# Mutating an antibody Fv against a bacterial antibiotic biosynthesis monooxygenase

The target is a bacterial antibiotic biosynthesis monooxygenase: MVIQYVRYKIEKEDAEKFIAAHRKASEELDNSEVCLGHELTQCEEDPERFILRIEWSSVEDHMNGFRKSVQFRKVFEQIGFFLDAVEEMNHYHLTDIASRRAKGNDIPLSGV

The starting Fv, numbered sequentially along each chain: VH: EVQLLESGGDLIQPGGSLRLSCAASGVTDSDYNDSWVRQAPGKGLEWVSIIKTGGRTNYADSVKGRFTISRDNSKNTLYLQMHSLRAEDTAVYYCARYFLDDLKDVWGKGTTVTVSS VL: DIVMTQSPSFLSASVGDRVTITCRASQGIGDNLAWYQQKPGKAPKLLIQAIDYLQSGVPSRFSGSGSGTEFTLTISSLQPEDFATYYCQQSFGGRSTFGQGTKVEIK

Backbone model:
Amino acid sequence: MVIQYVRYKIEKEDAEKFIAAHRKASEELDNSEVCLGHELTQCEEDPERFILRIEWSSVEDHMNGFRKSVQFRKVFEQIGFFLDAVEEMNHYHLTDIASRRAKGNDIPLSGV
Amino acid sequence: EVQLLESGGDLIQPGGSLRLSCAASGVTDSDYNDSWVRQAPGKGLEWVSIIKTGGRTNYADSVKGRFTISRDNSKNTLYLQMHSLRAEDTAVYYCARYFLDDLKDVWGKGTTVTVSS
Amino acid sequence: DIVMTQSPSFLSASVGDRVTITCRASQGIGDNLAWYQQKPGKAPKLLIQAIDYLQSGVPSRFSGSGSGTEFTLTISSLQPEDFATYYCQQSFGGRSTFGQGTKVEIK
């Protein structure tokens, strides 16, 4: 699994259009078996900044599988207009440094 | 379908000013970004400026502080106000529009600016 | 500004040849790479955006590839109408630059 972070700078006037386009794109991402999850977040300190976090099964599955699929074409049709607002786009592998707090359950997610 | 037509290109002395216009015709509900791109005689393409659908602008370093892009949506017209013109600003100036709905662009035919003493 | 360097600057080829043009960016540009075709006396025409997204109406013999700082335009079987100048363009971070162009001429 790899994580792709896409950092956007979106003008205040365009934020509603951007979020709406992304919502439609998320439906097509959900149709891909190699997209394991995605989320769009907005910066608290600067509302013009957004991060799209996408979990891919691998860089190869993203670049050689998904990118050549009909799902990619449909995603691009929704969000391609905003590509010039991207300030950073890279794949990251997880290190062994990760933790999640259990929500009052008696079994933690890590270390079991 | 949308068509673009540039005008306002002229022969002008160094230090002069010009305003280029790009009239858009046709009907669309799409949002769009507009750009100016220039090409000196016998040379390659050079990006000049953009105005985005929300109104934010950006410029090439070679023109920043001298050129101002603007748009009048009520007249469906894009402008490039040029000041302190230099010989190296001599080029054919194209306007281009990039549409949100279909991710296509349209280009004008260009207007010629010549800066010569 | 991000410098885009095309290779070769000039290419002589025959109809039916496979043509490859490369473009190198001075830093990573993500997916923000487009290819344009320009014929003499005409405005540029967008062929490919986002590295490999082919524009509607562009023949399938055109394709794009690459990532990071190196990108390629391929014409699988050159046709008479493909003799033109080709430009790459980056648009990363809200500012744009073109490569210097590659002129493709008949051999």

All structures and binding outcomes here are predicted by computation, and none is measured in an experiment.

## The light chain beside target Val86 to Met89

Carrying heavy D102T + light F92L, the complex appears more stable in the prediction than the starting design. In CDR-L3, light Phe92 rests against target Glu87, while leucine touches both Glu87 and Val86. The smaller, branched side chain may fit better where the target's loop runs into a strand. Heavy position 102, in CDR-H3, makes no lasting target contact as either aspartate or threonine. The contacts point toward the leucine, but neither mutation is tested alone. This candidate becomes the template, the best design so far and the base for further mutations.

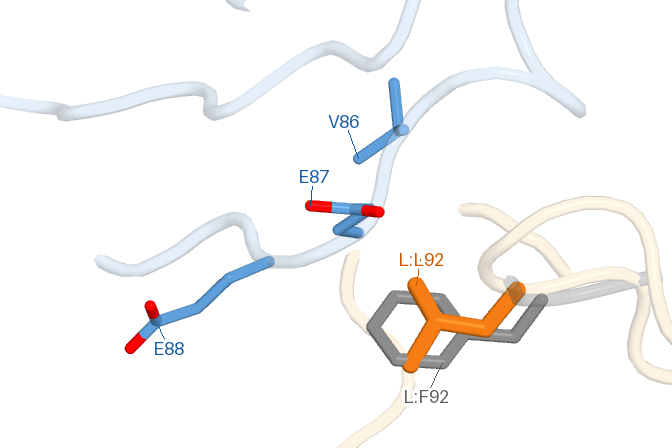
Light F92L beside target Val86, Glu87 and Glu88, with the old side chain gray, the new one orange and target residues blue. Each close-up shows one of several predicted models, with close polar atoms joined by dashes; the text follows the consensus of the predictions, so the two can differ.

Think of light D31M+L92N as a predicted downgrade to binding. In CDR-L1, light Asp31 forms a salt bridge with target Arg67 and touches Met89. Methionine keeps the Met89 contact and adds target Leu83, but has no charge to offer the arginine. Light Asn92 only grazes target Asp84 and Val86, giving up the leucine's packing. Either loss could account for the result, and the template stays.

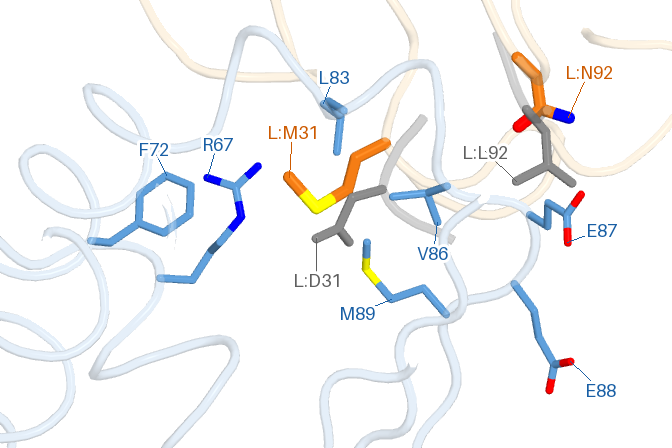
Light D31M+L92N, with target residues including Arg67, Leu83, Val86, Glu87 and Met89.

## The heavy chain around target Glu11, Phe81 and Asp84

With heavy G54N+F99Y, the binder is predicted to grip the target less well than the template. In CDR-H2, heavy Gly54 only brushes the target, whereas asparagine hydrogen-bonds to target Glu11 and Asp14. Nearby, however, heavy Arg56 loses its backbone hydrogen bond to target Glu11 and its salt bridge with Glu48, and heavy Asp31 stops packing against target Lys17. Heavy position 99, in CDR-H3, scarcely meets target Phe81 with either ring. The asparagine may disturb its neighbors at a cost that neither its own bonds nor some new CDR-L2 contacts repay. Both mutations are dropped.

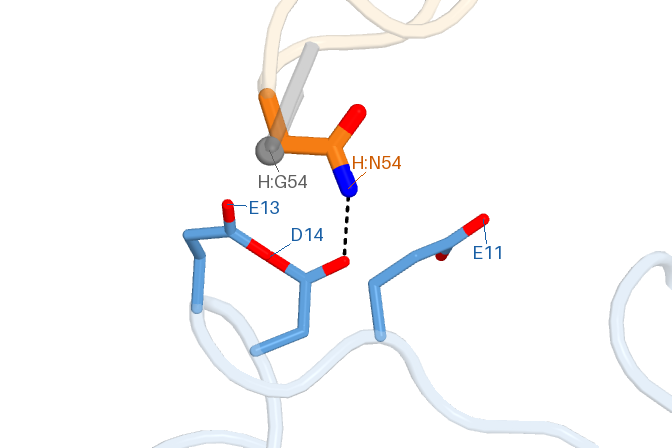
Heavy G54N next to target Glu11, Glu13 and Asp14.

Carrying heavy N33K, the modelled complex appears more stable than the template. Heavy Asn33, in CDR-H1, simply lies against target Phe81. Lysine keeps that contact, hydrogen-bonds to the Phe81 backbone, and reaches target Asp84 for packing and a salt bridge. Its length and positive tip seem to suit a patch offering both a backbone carbonyl and a carboxylate. The gain comes even though heavy Thr53 leaves target Phe81 and heavy Asp31 now sits near the like charge of target Asp14. Heavy N33K joins the template.

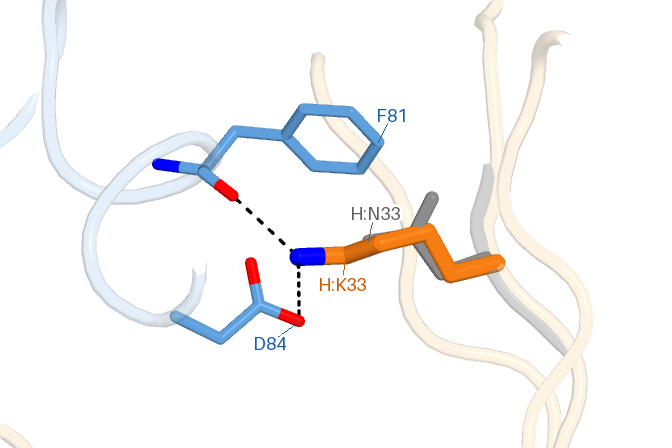
Heavy N33K with target Phe81 and Asp84.

## CDR-L1 against target Arg67 and Leu83

Think of heavy K33T + light D31E as neutral for predicted binding. Heavy Thr33 retains only the packing against target Phe81, losing the lysine's hydrogen bond and salt bridge. Light Glu31 preserves the salt bridge with target Arg67, packs against that arginine as well as Met89, and hydrogen-bonds to target Gln4. The longer acid may offset a loss on the heavy chain, although this pair cannot show that. The template is unchanged.

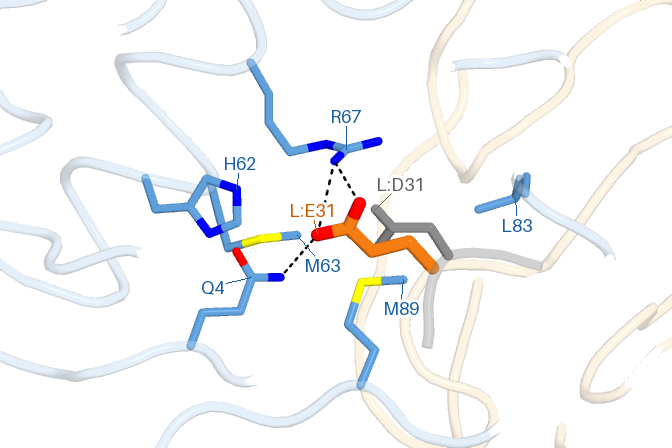
Light D31E among target residues including Gln4, Arg67, Leu83 and Met89.

With heavy L103M + light N32W, the binder is expected to grip the target far worse. In CDR-H3, heavy Leu103 covers target Phe76, Gly80 and Phe81, while methionine lies against Phe76 and Glu77. Light Trp32 keeps the asparagine's hydrogen bond to the target Leu83 backbone and spreads onto Val86 and Met89. Heavy Lys52 also loses its salt bridge with target Asp84. The bulky indole may shift how the Fv sits despite its extra contacts, or the lost Phe81 packing may contribute. Neither mutation is kept.

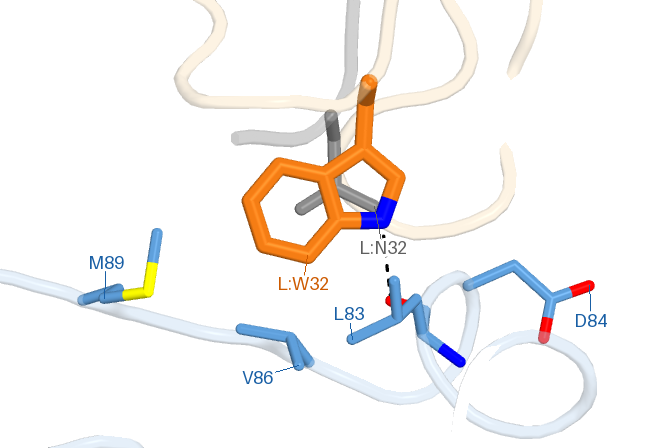
Light N32W with target Leu83, Asp84, Val86 and Met89.

## CDR-H2 and CDR-H3 near target Asp84 and Phe81

Carrying heavy K52G, the complex is computed to be about as stable as the template. Removing this CDR-H2 lysine removes a salt bridge with target Asp84. In exchange, the backbone of heavy Thr53 hydrogen-bonds to target Glu11, and heavy Arg56 no longer sits close to the positive target Lys9. These changes may balance, or the bridge may matter little when heavy Lys33 already pairs with the same aspartate. The template keeps heavy Lys52.

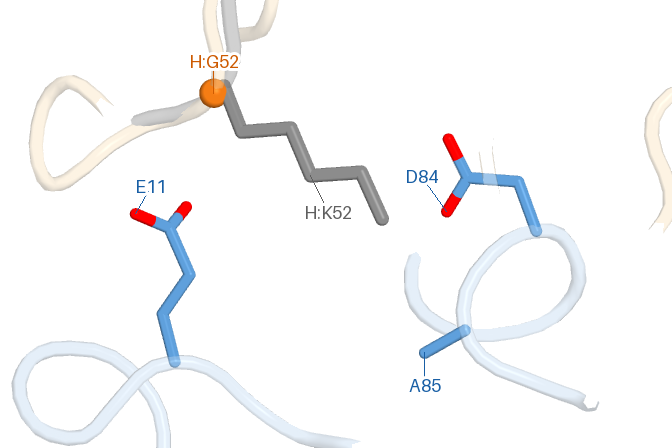
Heavy K52G near target Glu11, Asp84 and Ala85.

Heavy F99E reads as a neutral mutation for predicted binding. Phenylalanine and glutamate both make only glancing contact with target Phe81, which probably explains why such different chemistry is tolerated. The bridge from heavy Lys52 to target Asp84 disappears again without evident cost. The candidate is set aside.

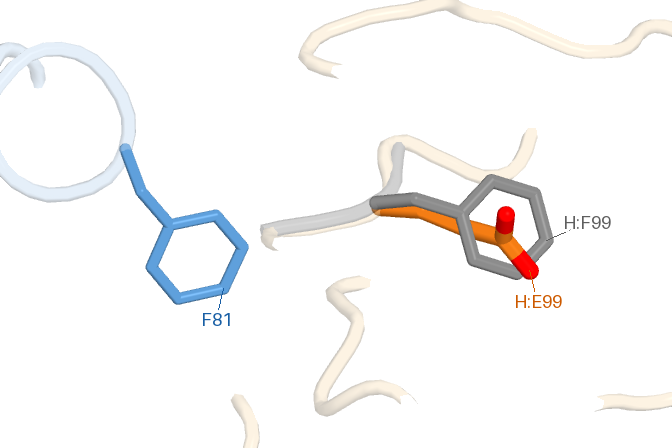
Heavy F99E and target Phe81.

## CDR-L2, CDR-L3 and the surroundings of target Asp84

With light Y53F+G94S, the modelled grip on the target is about the same. In CDR-L2, light Phe53 lies against target Arg73 and Phe76 just as tyrosine does, suggesting that the ring matters more than the hydroxyl. In CDR-L3, light Ser94 keeps the glycine's backbone-to-backbone hydrogen bond with target Asp84 and adds further hydrogen bonds to that residue, while the heavy Lys52 bridge is lost. New polar bonds often do little more than replace bonds to water, which may apply here. The template stands.

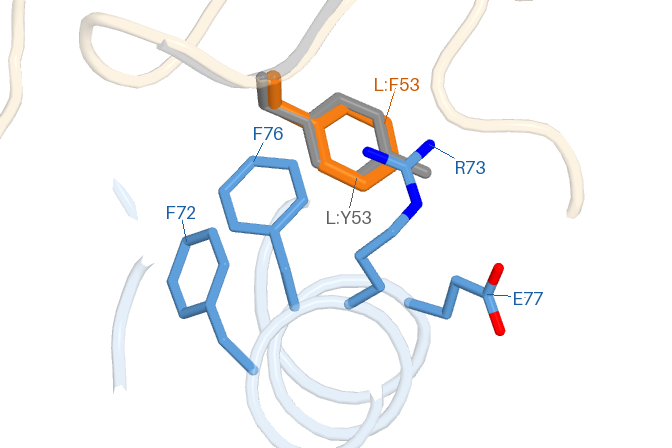
Light Y53F beside target Phe72, Arg73, Phe76 and Glu77.

Carrying heavy I50Y + light L54Y, the predicted complex appears about as stable as the template. Heavy position 50 only skims target Asp84, and light position 54 only skims target Arg73, before and after mutation. Elsewhere, light Tyr53 picks up target Phe72, while heavy Lys33 loses its hydrogen bond to target Phe81 and its packing against Asp84. Neither new ring finds a real partner, and neither is carried forward.

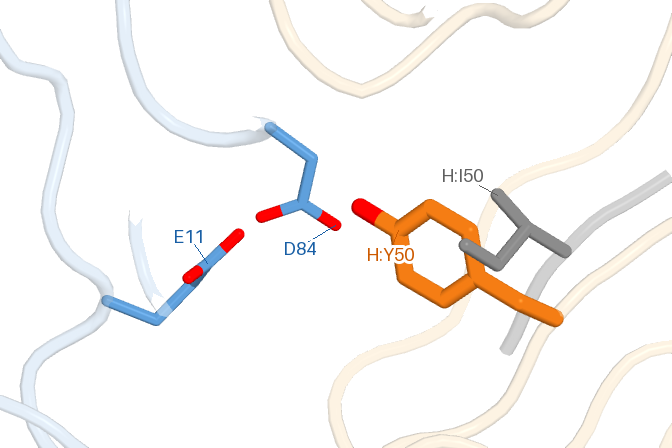
Heavy I50Y with target Glu11 and Asp84.

## CDR-H3 over target Phe81

Think of heavy L100E as leaving predicted binding about level. Heavy Leu100 contacts target Phe81 and Phe82. Glutamate stays against Phe81, gives up Phe82 and forms a salt bridge with target Lys17. The position lies within reach of both aromatic and charged residues, so one kind of contact may substitute for the other. The template does not change.

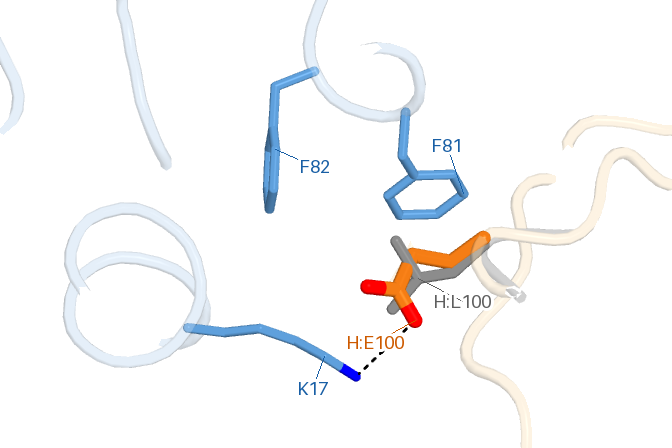
Heavy L100E among target Lys17, Phe81 and Phe82.

With heavy F99Y alone, the binder is predicted to grip about as well as the template. Tyrosine, like phenylalanine, hardly reaches target Phe81, and heavy Lys33 loses its packing against target Asp84. The mutation is not kept. Its neutrality suggests that G54N drives the decline of heavy G54N+F99Y, although that candidate uses an earlier template.

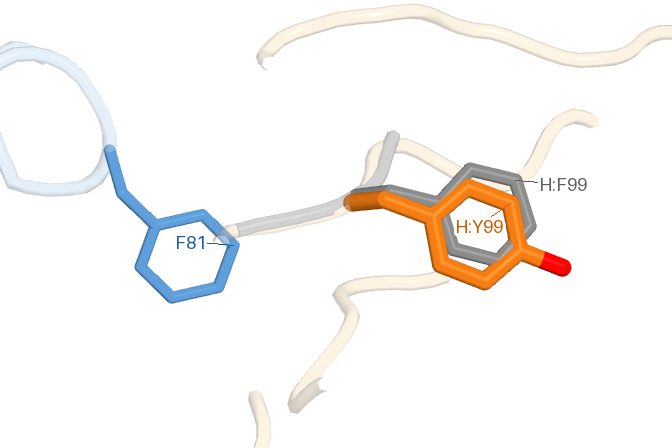
Heavy F99Y beside target Phe81.

## The light chain along target Asp84 to Met89

Carrying light L92Y+G94Y, the computed complex appears less stable than the template. Light Tyr92 trades the leucine's contact with target Val86 for one with Glu88, and hydrogen-bonds to the Glu87 backbone. Light Tyr94 loses the glycine's backbone hydrogen bond with target Asp84 and merely brushes Glu87. Since serine preserves that bond, a large ring plausibly holds the two backbones apart, though the change at light position 92 may share the cost. Both mutations are discarded.

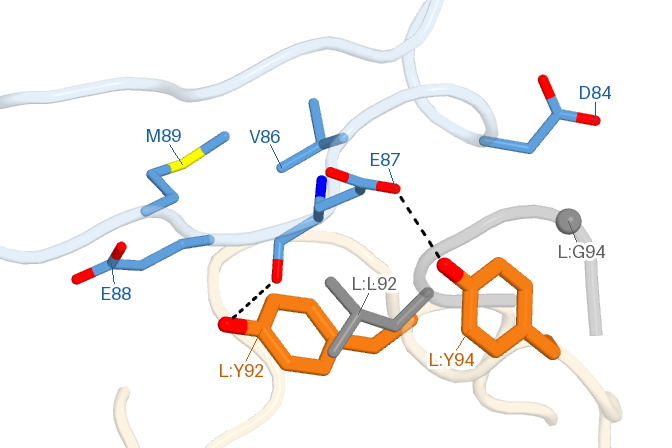
Light L92Y+G94Y along target Asp84, Val86, Glu87, Glu88 and Met89.

Light G30A+L54I counts as neutral for modelled binding. The methyl group of light Ala30 turns a faint contact with target Met89 into packing, while light Ile54 remains as marginal to target Arg73 as leucine is. Heavy Lys33 stops packing against target Asp84. These small changes seem to add up to little, and the template is retained.

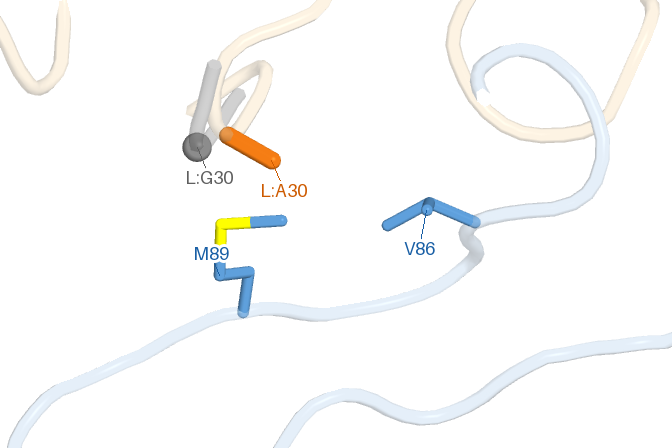
Light G30A near target Val86 and Met89.

## The hydrophobic patch of target Phe76, Phe81 and Leu83

With heavy L100A + light N32T, the binder is predicted to grip the target better. Heavy Ala100 keeps target Phe81 but loses Phe82. Light Thr32 still lies against target Leu83, without the asparagine's hydrogen bond to its backbone. Heavy Asp31 gains packing against target Phe81. These contacts, mostly losses, do not readily explain the improvement. Smaller side chains may let the surfaces settle together, but neither mutation can be credited alone. Both enter the template.

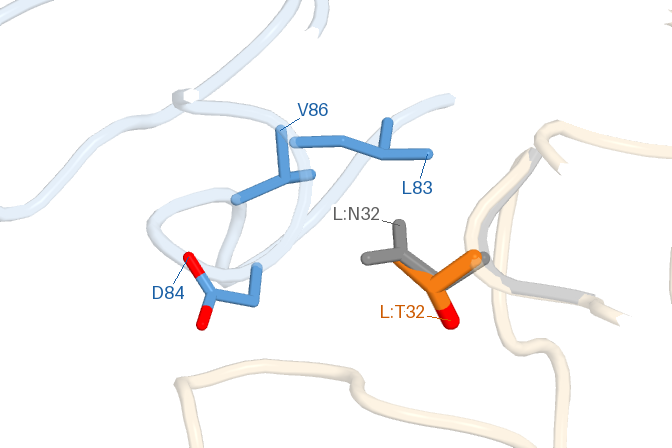
Light N32T with target Leu83, Asp84 and Val86.

Carrying heavy L103P, the complex is predicted to be about as stable as this new template. Heavy Leu103 touches target Phe76 and Phe81, whereas proline touches Phe76 and Glu77. Heavy Asp31 also leaves target Phe81, while light Asp52 and Tyr53 gain packing against target Arg67 and Phe72, respectively, perhaps in compensation. Proline shifts contacts much as methionine does, which hints that tryptophan is the larger problem in heavy L103M + light N32W. The leucine stays.

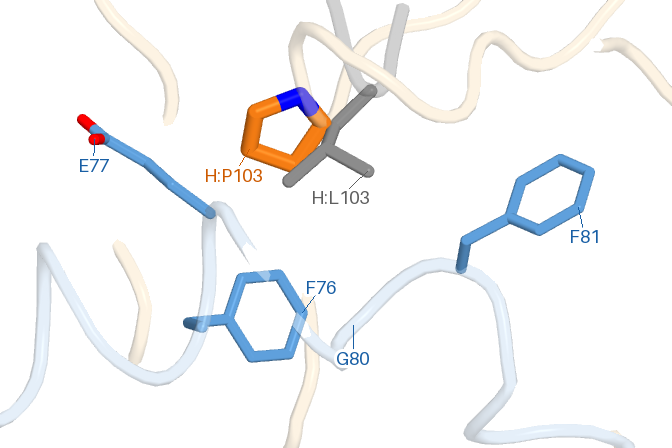
Heavy L103P among target Phe76, Glu77, Gly80 and Phe81.

## The whole interface

The best design carries heavy N33K+L100A+D102T and light N32T+F92L, and its predicted binding is far better than that of the starting Fv.

Its sequence: VH: EVQLLESGGDLIQPGGSLRLSCAASGVTDSDYKDSWVRQAPGKGLEWVSIIKTGGRTNYADSVKGRFTISRDNSKNTLYLQMHSLRAEDTAVYYCARYFADTLKDVWGKGTTVTVSS VL: DIVMTQSPSFLSASVGDRVTITCRASQGIGDTLAWYQQKPGKAPKLLIQAIDYLQSGVPSRFSGSGSGTEFTLTISSLQPEDFATYYCQQSLGGRSTFGQGTKVEIK

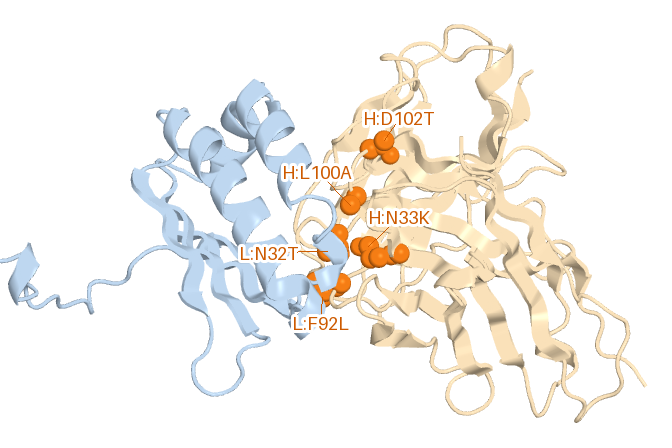
The whole final complex, with the target pale blue, the binder pale orange and side chains that differ from the start as orange spheres.

The predictions favor a binder that covers the target's hydrophobic patch and pairs with the charges around it. Heavy Tyr98, Ala100 and Leu103 cover target Phe81, while heavy Leu103 and light Gln49, Ala50 and Tyr53 meet target Phe76. The clearest preference, shown by a single mutation, is for a long, positive lysine at heavy position 33, reaching target Asp84 and the Phe81 backbone. Salt bridges also join heavy Asp31 to target Lys17, heavy Arg56 to target Glu11 and Glu48, and light Asp52 to target Arg67, though these binder residues are never mutated.

With less certainty, because the evidence comes from paired mutations, the predictions favor an acid at light position 31 facing target Arg67, and a compact residue at light 32 against target Leu83. They also favor leucine at light 92 against target Val86, and glycine or serine at light 94 to keep the backbone bond with target Asp84. Heavy positions 52, 99 and 100 tolerate quite different side chains.

The same paired evidence argues against bulky aromatics at light positions 32 and 94, against removing the charge at light 31, and against asparagine in place of heavy Gly54. On this surface, the predictions give little reason to add contacts for their own sake, especially where they displace existing salt bridges or backbone bonds.